The target was a VRR-NUC domain-containing protein from Eubacteriales.

Target sequence: MRENVIERALRDAIKKQGGWCLKFVSPGTAGVPDRICLLPGGVIAFAELKAPGKHIKDGSLQEFWGKELDRMDFHWCEINTTEDAKALARYLGNLSRLRTGKEVSRRE

Starting minibinder sequence: QGFEDEFEEEEGKELARKFMEFVEKEAPEYLEELEKAESLEEALEVARRLSKFAREKLKGDEDLARLYAAFAVLIAAYIWEKKKNQ

Co-folded model of the target and the binder:
Amino acid sequence: MRENVIERALRDAIKKQGGWCLKFVSPGTAGVPDRICLLPGGVIAFAELKAPGKHIKDGSLQEFWGKELDRMDFHWCEINTTEDAKALARYLGNLSRLRTGKEVSRRE
Amino acid sequence: QGFEDEFEEEEGKELARKFMEFVEKEAPEYLEELEKAESLEEALEVARRLSKFAREKLKGDEDLARLYAAFAVLIAAYIWEKKKNQ
Repeated sequence: MRENVIERALRDAIKKQGGWCLKFVSPGTAGVPDRICLLPGGVIAFAELKAPGKHIKDGSLQEFWGKELDRMDFHWCEINTTEDAKALARYLGNLSRLRTGKEVSRRE
Repeated sequence: QGFEDEFEEEEGKELARKFMEFVEKEAPEYLEELEKAESLEEALEVARRLSKFAREKLKGDEDLARLYAAFAVLIAAYIWEKKKNQ
């Protein structure tokens, strides 16, 4: 249930930024991150949700997937708190506005 | 059904369906190559080539090309796990 709170925070925050936070449930796959954030302008990020205090171990399939996603120029990140989820959503929202030509037009 | 059913959200299912229609119509040979892959590393190499194909085919639509590149990774993982479990 605690991980579900973080998951909802990410989903809601991404939706506020105009995006979708999709859950991909592969049957026993191999460390693939289970959340994919999509925003306008081709903004895509893979997010792995971890309980507080957990970490990705050296040599794990999660580490392998992170390296492969990074090599293919995908954003990949580990999310451990609701604050991280909101921060990720703001970052991706800023990227989305930049790519759709909205970001620099409003500098108050 | 299959690949699209791995998404919980209707939006994800719809995107997966459109991606599968694209691959089945434009590049079905990559699905065959994924079925033949003998390791995860090999499956991801096929995914990289499918991603490159999508970028070439969808020139001028970088946003869709990036989306389909991400889905190429997901379909490769899906096929690998499904095949390994049989």

All structures and binding effects described here were predicted computationally rather than measured.

## Mutant 1: E9F and R66Q

The binder's loop residue Glu9 touched target Leu22 and Lys23, hydrogen-bonded to the Lys23 backbone and formed a salt bridge with Arg35. Binder Arg66, in helix 4, lay near the like-charged target Arg99. Relative to the starting design, the E9F/R66Q mutant was predicted to bind about the same, and it was not kept.

Phe9 rested against target Arg11 and Lys23, Gln66 touched target Gly42, and binder Glu8 gained a salt bridge with target Lys23. These gains, with relief of charge repulsion, may have offset the lost polar contacts.

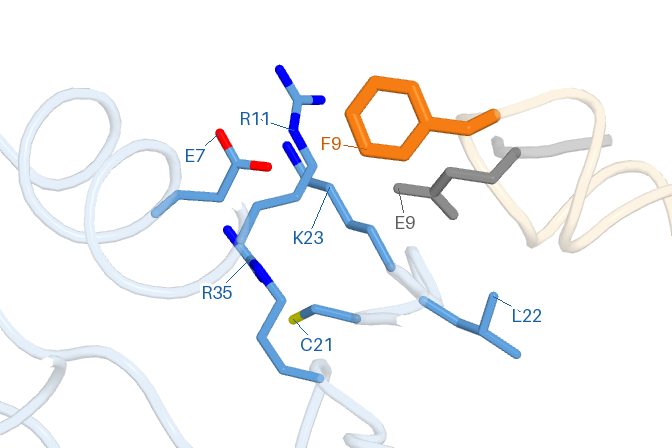
E9F near target Arg11, Leu22, Lys23 and Arg35, with the old side chain in gray, the new one in orange and target residues in blue. Dashes in these pictures mark polar contacts in a single prediction; only those that persist from model to model count as bonds in the text.

## Mutant 2: F3H and L40S

Binder Phe3, in the loop, lay against target Phe24, while Leu40 in binder helix 3 met target Phe64 and Trp65. The binder bearing F3H and L40S underperformed the running best in the predictions.

His3 made no stable contact, and Ser40 retained only target Phe64. The binder shifted, forming new salt bridges but losing the backbone hydrogen bond between its Glu6 and target Val25. The more polar side chains probably suited these aromatic surfaces poorly, although their effects could not be separated.

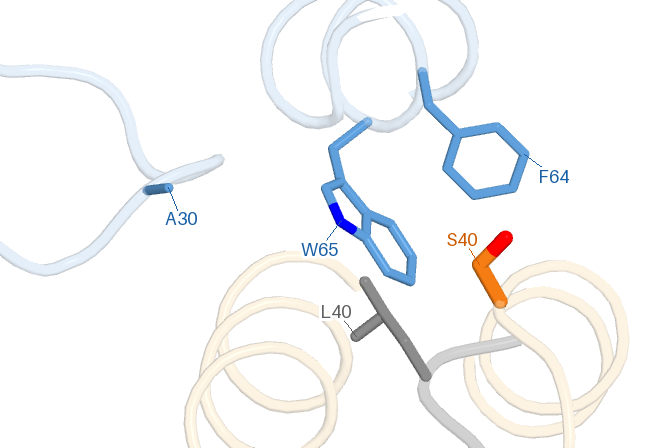
L40S with target Ala30, Phe64 and Trp65.

## Mutant 3: F3L

F3L replaced the binder's ring against target Phe24 with an aliphatic side chain. Introduced into this binder, it was a large setback for predicted binding.

The mutant could not be placed reliably on the target. Since leucine is also hydrophobic, the size or flat face of the ring probably mattered.

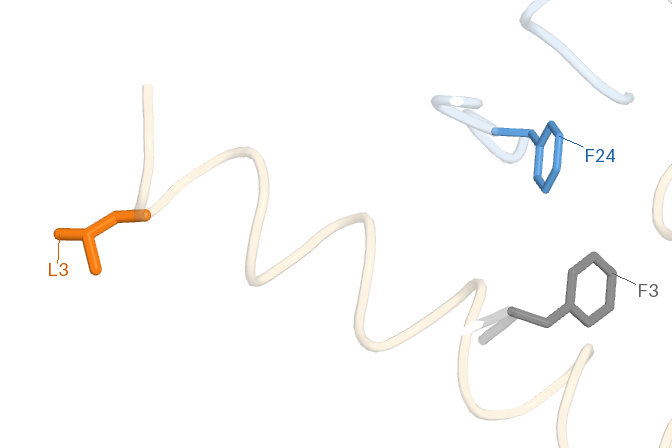
F3L beside target Phe24, with the mutant superimposed on the earlier design's pose.

## Mutant 4: E6Q and E11R

The binder's loop residue Glu6 touched target Phe24 and Val25 and paired with the Val25 backbone. Glu11, in binder helix 1, lay against target Trp20. The E6Q/E11R mutant looked like a large step backward in modelled binding.

No dependable binding arrangement emerged, so contacts could not explain the loss. One possibility is that the shift toward positive charge was unfavorable near a target surface carrying Lys23 and Arg35.

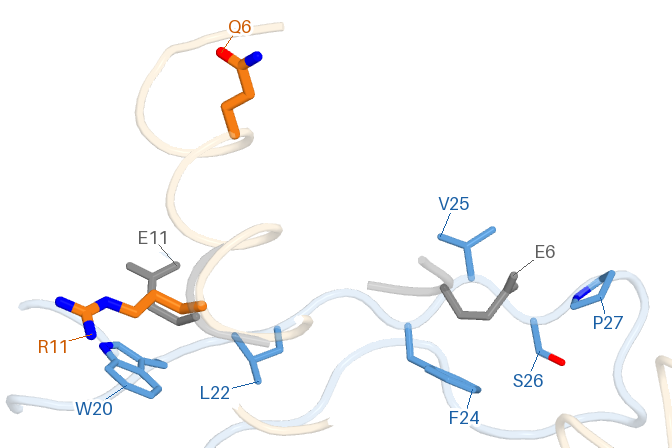
E6Q and E11R overlaid on the earlier design's pose, with target Trp20, Leu22, Phe24 and Val25.

## Mutant 5: A77G

A77G removed the methyl group through which Ala77, in binder helix 4, touched target Trp65. Relative to the running best, the mutant was expected to bind far worse.

Its position on the target was uncertain. Glycine offers less packing surface and favors helices less than alanine does, and either property could have contributed.

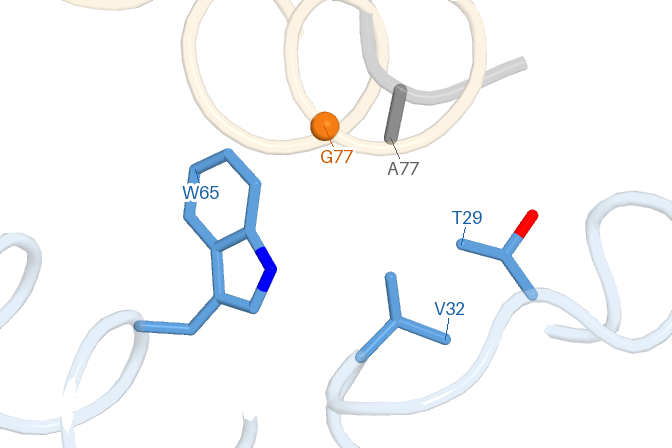
A77G with target Thr29, Val32 and Trp65.

## Mutant 6: R66E

R66E reversed the charge of the binder's helix 4 residue near target Arg99. The binder bearing R66E was predicted to outperform the running best, and took its place.

Glu66 contacted target Gly42 and Ile44, and binder Leu74 gained contact with target Phe46. An acidic residue probably suited the surroundings of target Arg99, although no salt bridge appeared. Glutamine had brought no gain in mutant 1, so either neutralizing the charge was insufficient or E9F had masked the benefit.

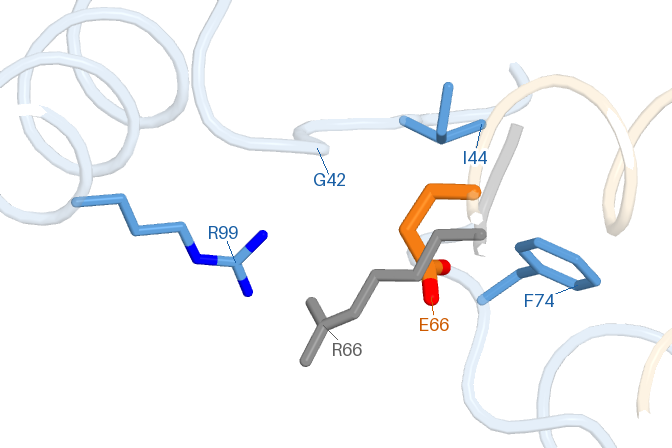
R66E with target Gly42, Ile44, Phe74 and Arg99.

## Mutant 7: E62I and E81D

At opposite ends of binder helix 4, Glu62 touched target Gly41, and Glu81 touched target Pro27 and Ala30. Introduced together, E62I and E81D improved predicted binding, and both were carried forward.

Ile62 stayed against target Gly41, while Asp81 hydrogen-bonded to the backbone of target Gly28 and Thr29. Binder Arg55 gained a hydrogen bond to the target Met72 backbone and, like binder Ala69, now touched target Phe74. The shorter aspartate may have positioned its carboxylate better for the target loop, but neither substitution was tested alone.

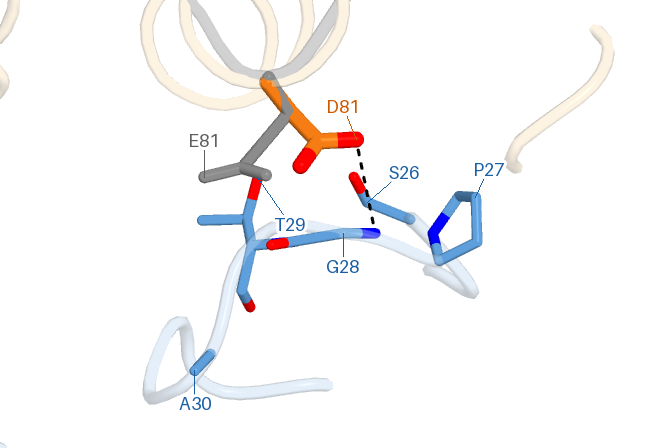
E81D beside the target loop from Ser26 to Ala30.

## Mutant 8: E6Y and L67I

Binder Glu6 now touched target Phe24 and hydrogen-bonded to the backbones of Val25 and Ser26. Leu67, in binder helix 4, met target Leu38. The E6Y/L67I mutant looked like an improvement in computed binding and became the running best.

Tyr6 lay against target Phe24 and Ser26 and preserved the backbone pairing with Val25, while Ile67 still met target Leu38. Binder Glu9 regained its salt bridge with target Arg35, lost in mutant 7. Aromatic packing by the tyrosine was a plausible cause, though the isoleucine may also have contributed.

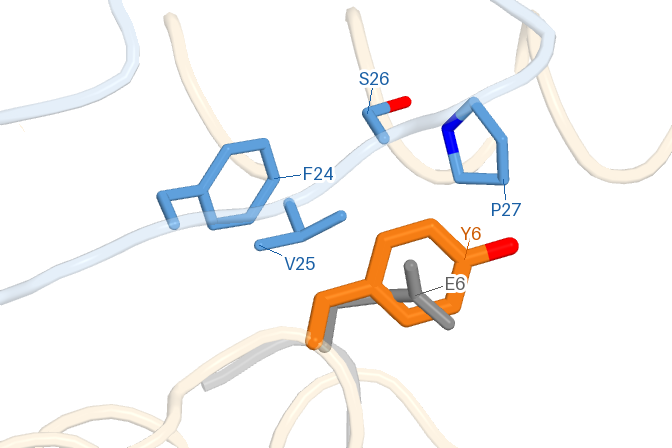
E6Y with target Phe24, Val25, Ser26 and Pro27.

## Mutant 9: A70F

Ala70, in binder helix 4, sat against target Phe46 and Phe74. Relative to the running best, the A70F mutant was predicted to bind far worse.

Phe70 kept both partners and also reached target Ile36 and Ile44. The longer reach did not help, probably because the ring was too bulky for a site where the helix lay close to the target.

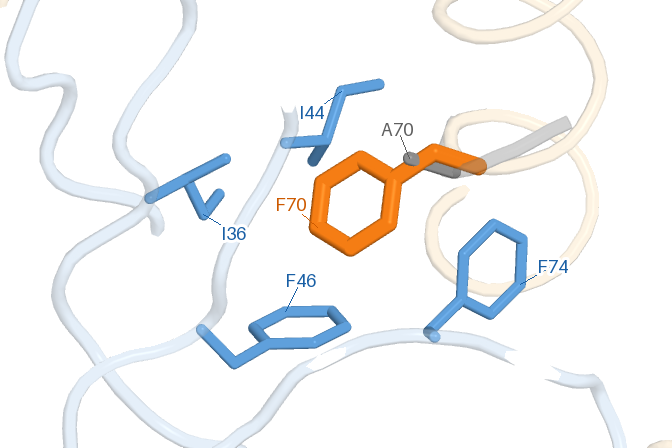
A70F among target Ile36, Ile44, Phe46 and Phe74.

## Mutant 10: R48H

Arg48, in binder helix 3, touched target Met72 and lay near the positive charge of target Arg71. The binder bearing R48H performed like the running best in the calculations and was not retained.

His48 hydrogen-bonded to target Arg71 and still touched Met72, but binder Val73 lost its own contact with that methionine. These changes may have cancelled, or the site may have contributed little.

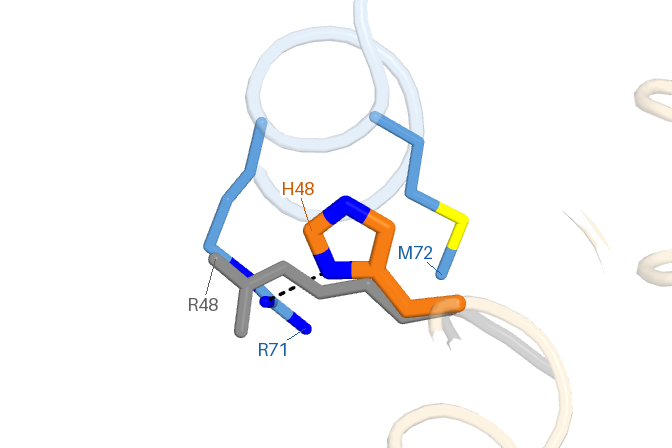
R48H with target Arg71 and Met72.

## Mutant 11: L15I and A70M

Leu15, in binder helix 1, contacted target Trp20, and binder Ala70 faced target Phe46 and Phe74. Introduced into this binder, L15I and A70M were a setback for predicted binding.

Ile15 left target Trp20 and only grazed Leu22 and Leu38. Met70 extended its contacts to target Ile36, Leu38 and Ile44. Crowding at position 70 would agree with the A70F result, but the lost tryptophan contact offered another explanation.

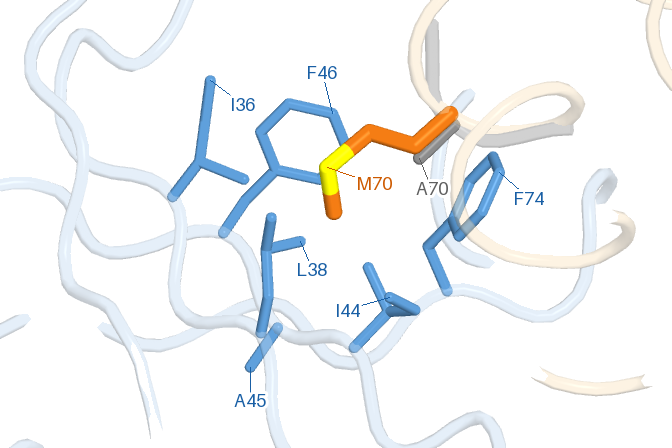
A70M among target Ile36, Leu38, Ile44, Phe46 and Phe74.

## Mutant 12: E9Q and L44I

Binder Glu9 engaged target Leu22, Lys23 and Arg35, while Leu44 in binder helix 3 nestled against target Phe64, Trp65 and Glu68. In the predictions, the E9Q/L44I mutant looked like a major step backward.

The modelled complex was too uncertain to assign contacts. Glutamine cannot form the salt bridge, but mutant 1 had lost that bridge without a net penalty. This pointed tentatively to a poor fit of the β-branched isoleucine against the target helix.

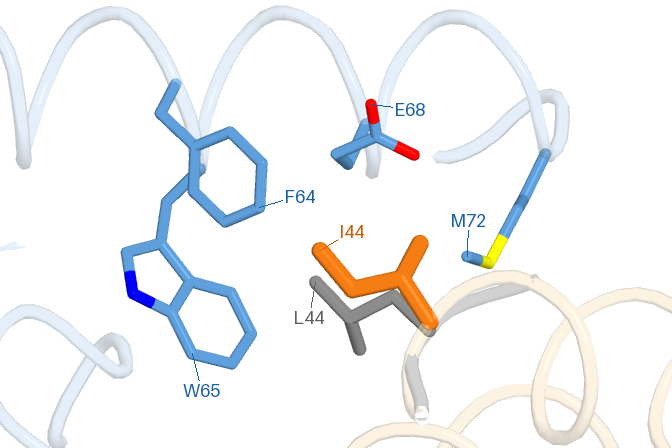
L44I superimposed on the earlier design's pose, with target Phe64, Trp65, Glu68 and Met72.

## Mutant 13: E9D and I67V

E9D shortened the binder side chain paired with target Arg35, and I67V trimmed the one against target Leu38. Relative to the running best, the mutant was expected to bind about equally well, and neither substitution was kept.

Asp9 lost the salt bridge but kept the hydrogen bond to the target Lys23 backbone, and Val67 still reached target Leu38. As in mutant 1, binder Glu8 formed a salt bridge with target Lys23 and binder Phe71 met target Leu22, possibly compensating.

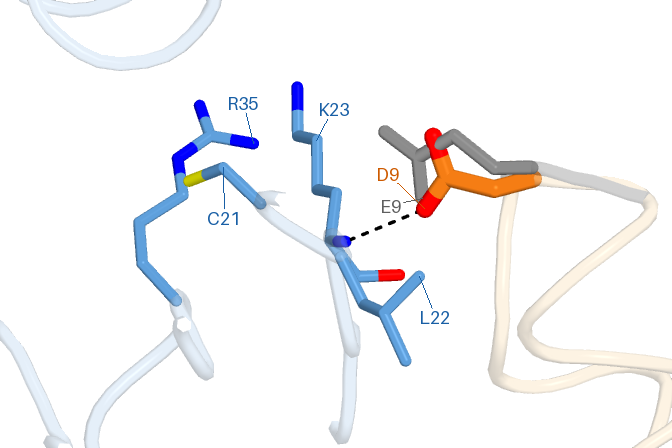
E9D with target Cys21, Leu22, Lys23 and Arg35.

## Mutant 14: Y6W

The binder's loop residue Tyr6 lay against target Phe24 and Ser26 and paired with the Val25 backbone. The binder bearing Y6W was predicted to underperform the running best.

Trp6 kept these interactions and added packing with target Val25 and Pro27. However, binder Leu74 lost target Ile36, and binder Ala77 exchanged target Thr29 for Trp65. The larger ring may have been accommodated at the expense of the fit of helix 4.

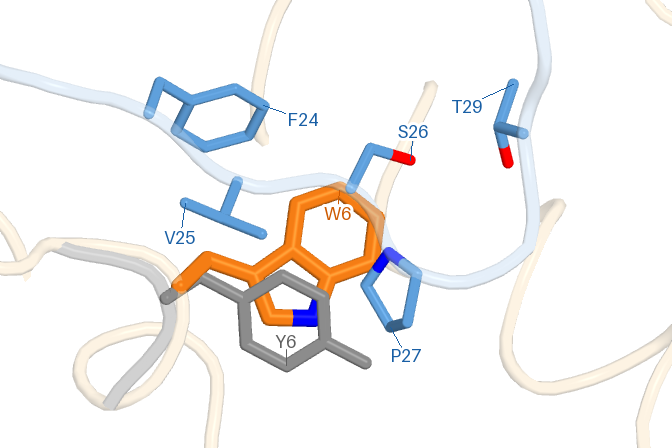
Y6W with target Phe24 through Pro27 and Thr29.

## Mutant 15: E45D

Glu45, in binder helix 3, formed a salt bridge with target Arg71. Introduced into this binder, E45D was neutral for predicted binding and was not carried forward.

The shorter Asp45 made no lasting contact with the target, suggesting that the salt bridge had added little, as is common for ion pairs exposed to water.

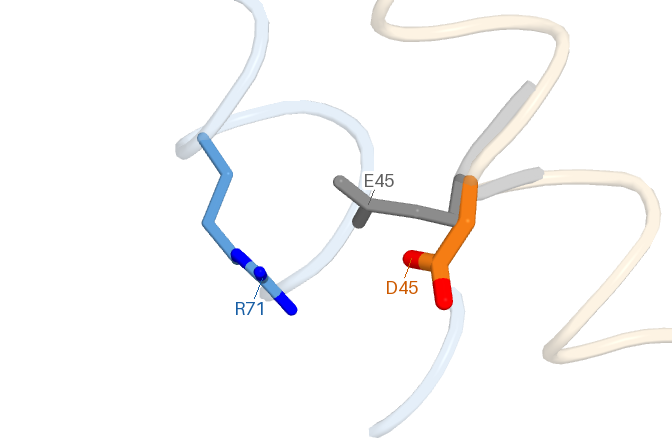
E45D beside target Arg71.

## Mutant 16: Y6M and L15F

Binder Tyr6 contacted target Phe24 and Ser26, and binder Leu15 contacted target Trp20. The Y6M/L15F mutant looked like a step backward in modelled binding.

Met6 retained target Phe24 and the backbone pairing but lost Ser26, while Phe15 touched target Trp20 and Leu38. Binder Phe3 left target Phe24, and binder Asp81 lost its hydrogen bond to target Gly28. Removing the tyrosine ring may have loosened the binder loop, although an effect of L15F could not be excluded.

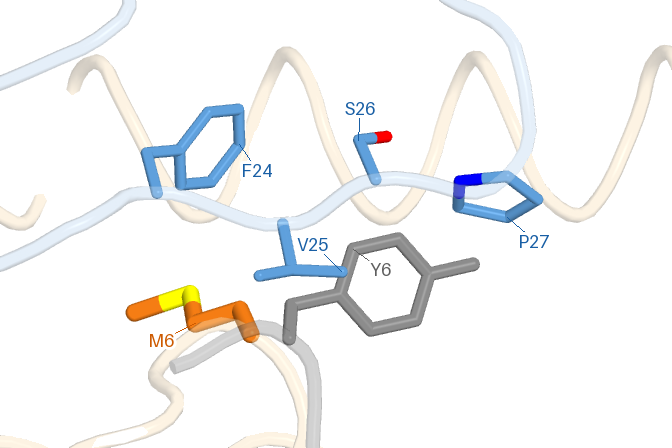
Y6M with target Phe24, Val25, Ser26 and Pro27.

## Mutant 17: Y6L and V73A

Y6L removed the binder's ring beside target Phe24 and Ser26, and V73A shrank a helix 4 residue that touched target Leu69 and Met72. Relative to the running best, the mutant was predicted to bind worse.

Leu6 kept target Phe24 and the backbone pairing, and Ala73 touched target Trp65 and Met72. Binder Phe3 again lost target Phe24, consistent with a ring at position 6 helping to organize the loop. Reduced packing at position 73 may also have mattered.

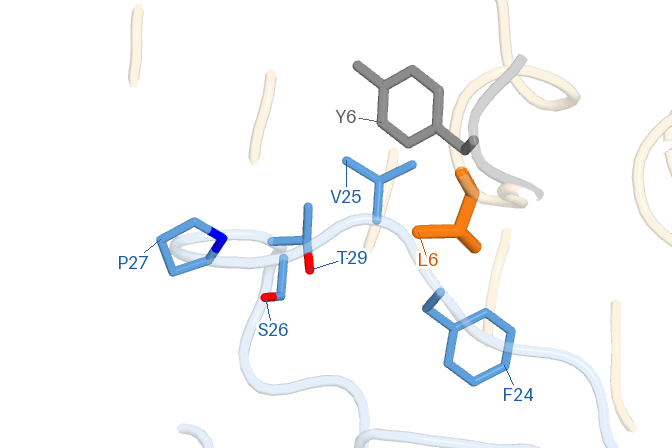
Y6L with target Phe24 through Pro27 and Thr29.

## Mutant 18: E11L

Glu11, in binder helix 1, rested against target Trp20. The binder bearing E11L fell far short of the running best in predicted binding.

Leu11 touched target Trp20 and Leu22, but binder Glu9 lost its packing and hydrogen bond with target Lys23, and binder Phe3 lost target Phe24. The glutamate may have helped to position the adjoining loop, which would also fit the result for the pair containing E11R.

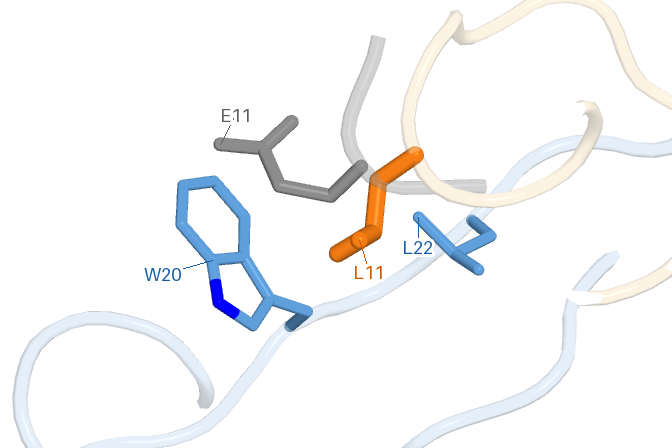
E11L with target Trp20 and Leu22.

## Mutant 19: W80H and D81L

Near the end of binder helix 4, Trp80 touched target Thr29, and Asp81 hydrogen-bonded to target Gly28 and Thr29. Introduced together, W80H and D81L were a large setback for computed binding.

His80 had no consistent target partner, and Leu81 touched only target Pro27. Binder Arg55 and Ala69 also lost target Phe74. Losing both the indole packing and the hydrogen bonds probably loosened this end of the helix from the target loop, though each substitution's share was unresolved.

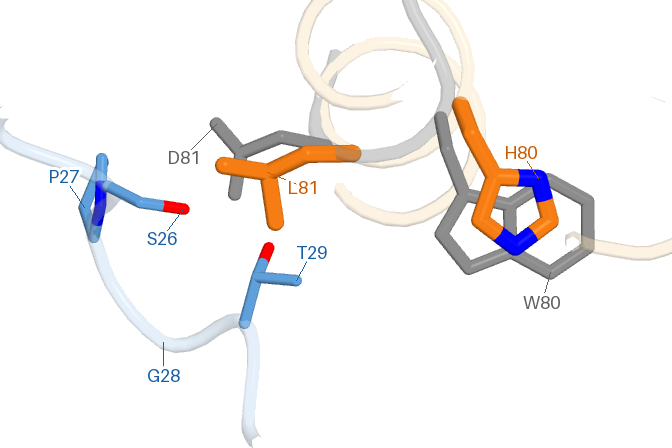
W80H and D81L with target Ser26, Pro27, Gly28 and Thr29.

## Final design and target preferences

The best design overall was mutant 8, which carried E6Y, E62I, R66E, L67I and E81D. It was predicted to bind far better than the starting design, with a confidently modelled interface.

Final sequence: QGFEDYFEEEEGKELARKFMEFVEKEAPEYLEELEKAESLEEALEVARRLSKFAREKLKGDIDLAEIYAAFAVLIAAYIWDKKKNQ

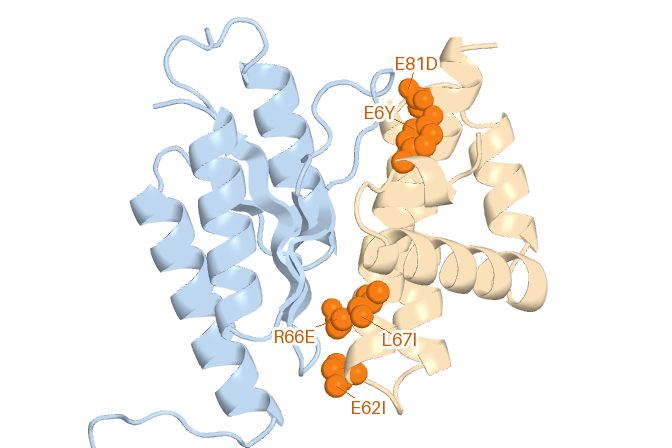
The final complex, with the target in pale blue, the binder in pale orange and side chains that differ from the start as orange spheres.

The predictions favored a binder loop that paired its backbone with target Lys23 and Val25 and presented aromatic rings to target Phe24. Phenylalanine was preferred at binder position 3 and tyrosine at position 6, where tryptophan did worse despite wider contacts. Beside target Trp20, they favored keeping binder Glu11 and, less certainly, Leu15.

Along the binder helices, fit appeared to matter more than bulk. The favored arrangement placed Leu40 and Leu44 against target Phe64 and Trp65, aliphatic side chains at binder positions 67, 73 and 74 against the target's hydrophobic face, and alanine at positions 70 and 77. Acidic residues were favored at binder position 66, near target Arg99, and at position 81, where aspartate joined Trp80 in engaging target Gly28 and Thr29. Several of these preferences rested only on paired substitutions or modelled contacts. The salt bridges from binder positions 9 and 45 appeared dispensable, and position 48 tolerated histidine.

The predictions argued against large side chains at binder position 70, glycine at 77, positive charge at 66, replacement of Glu11, loss of the loop's aromatic rings, and giving up the packing and hydrogen bonds at the end of helix 4.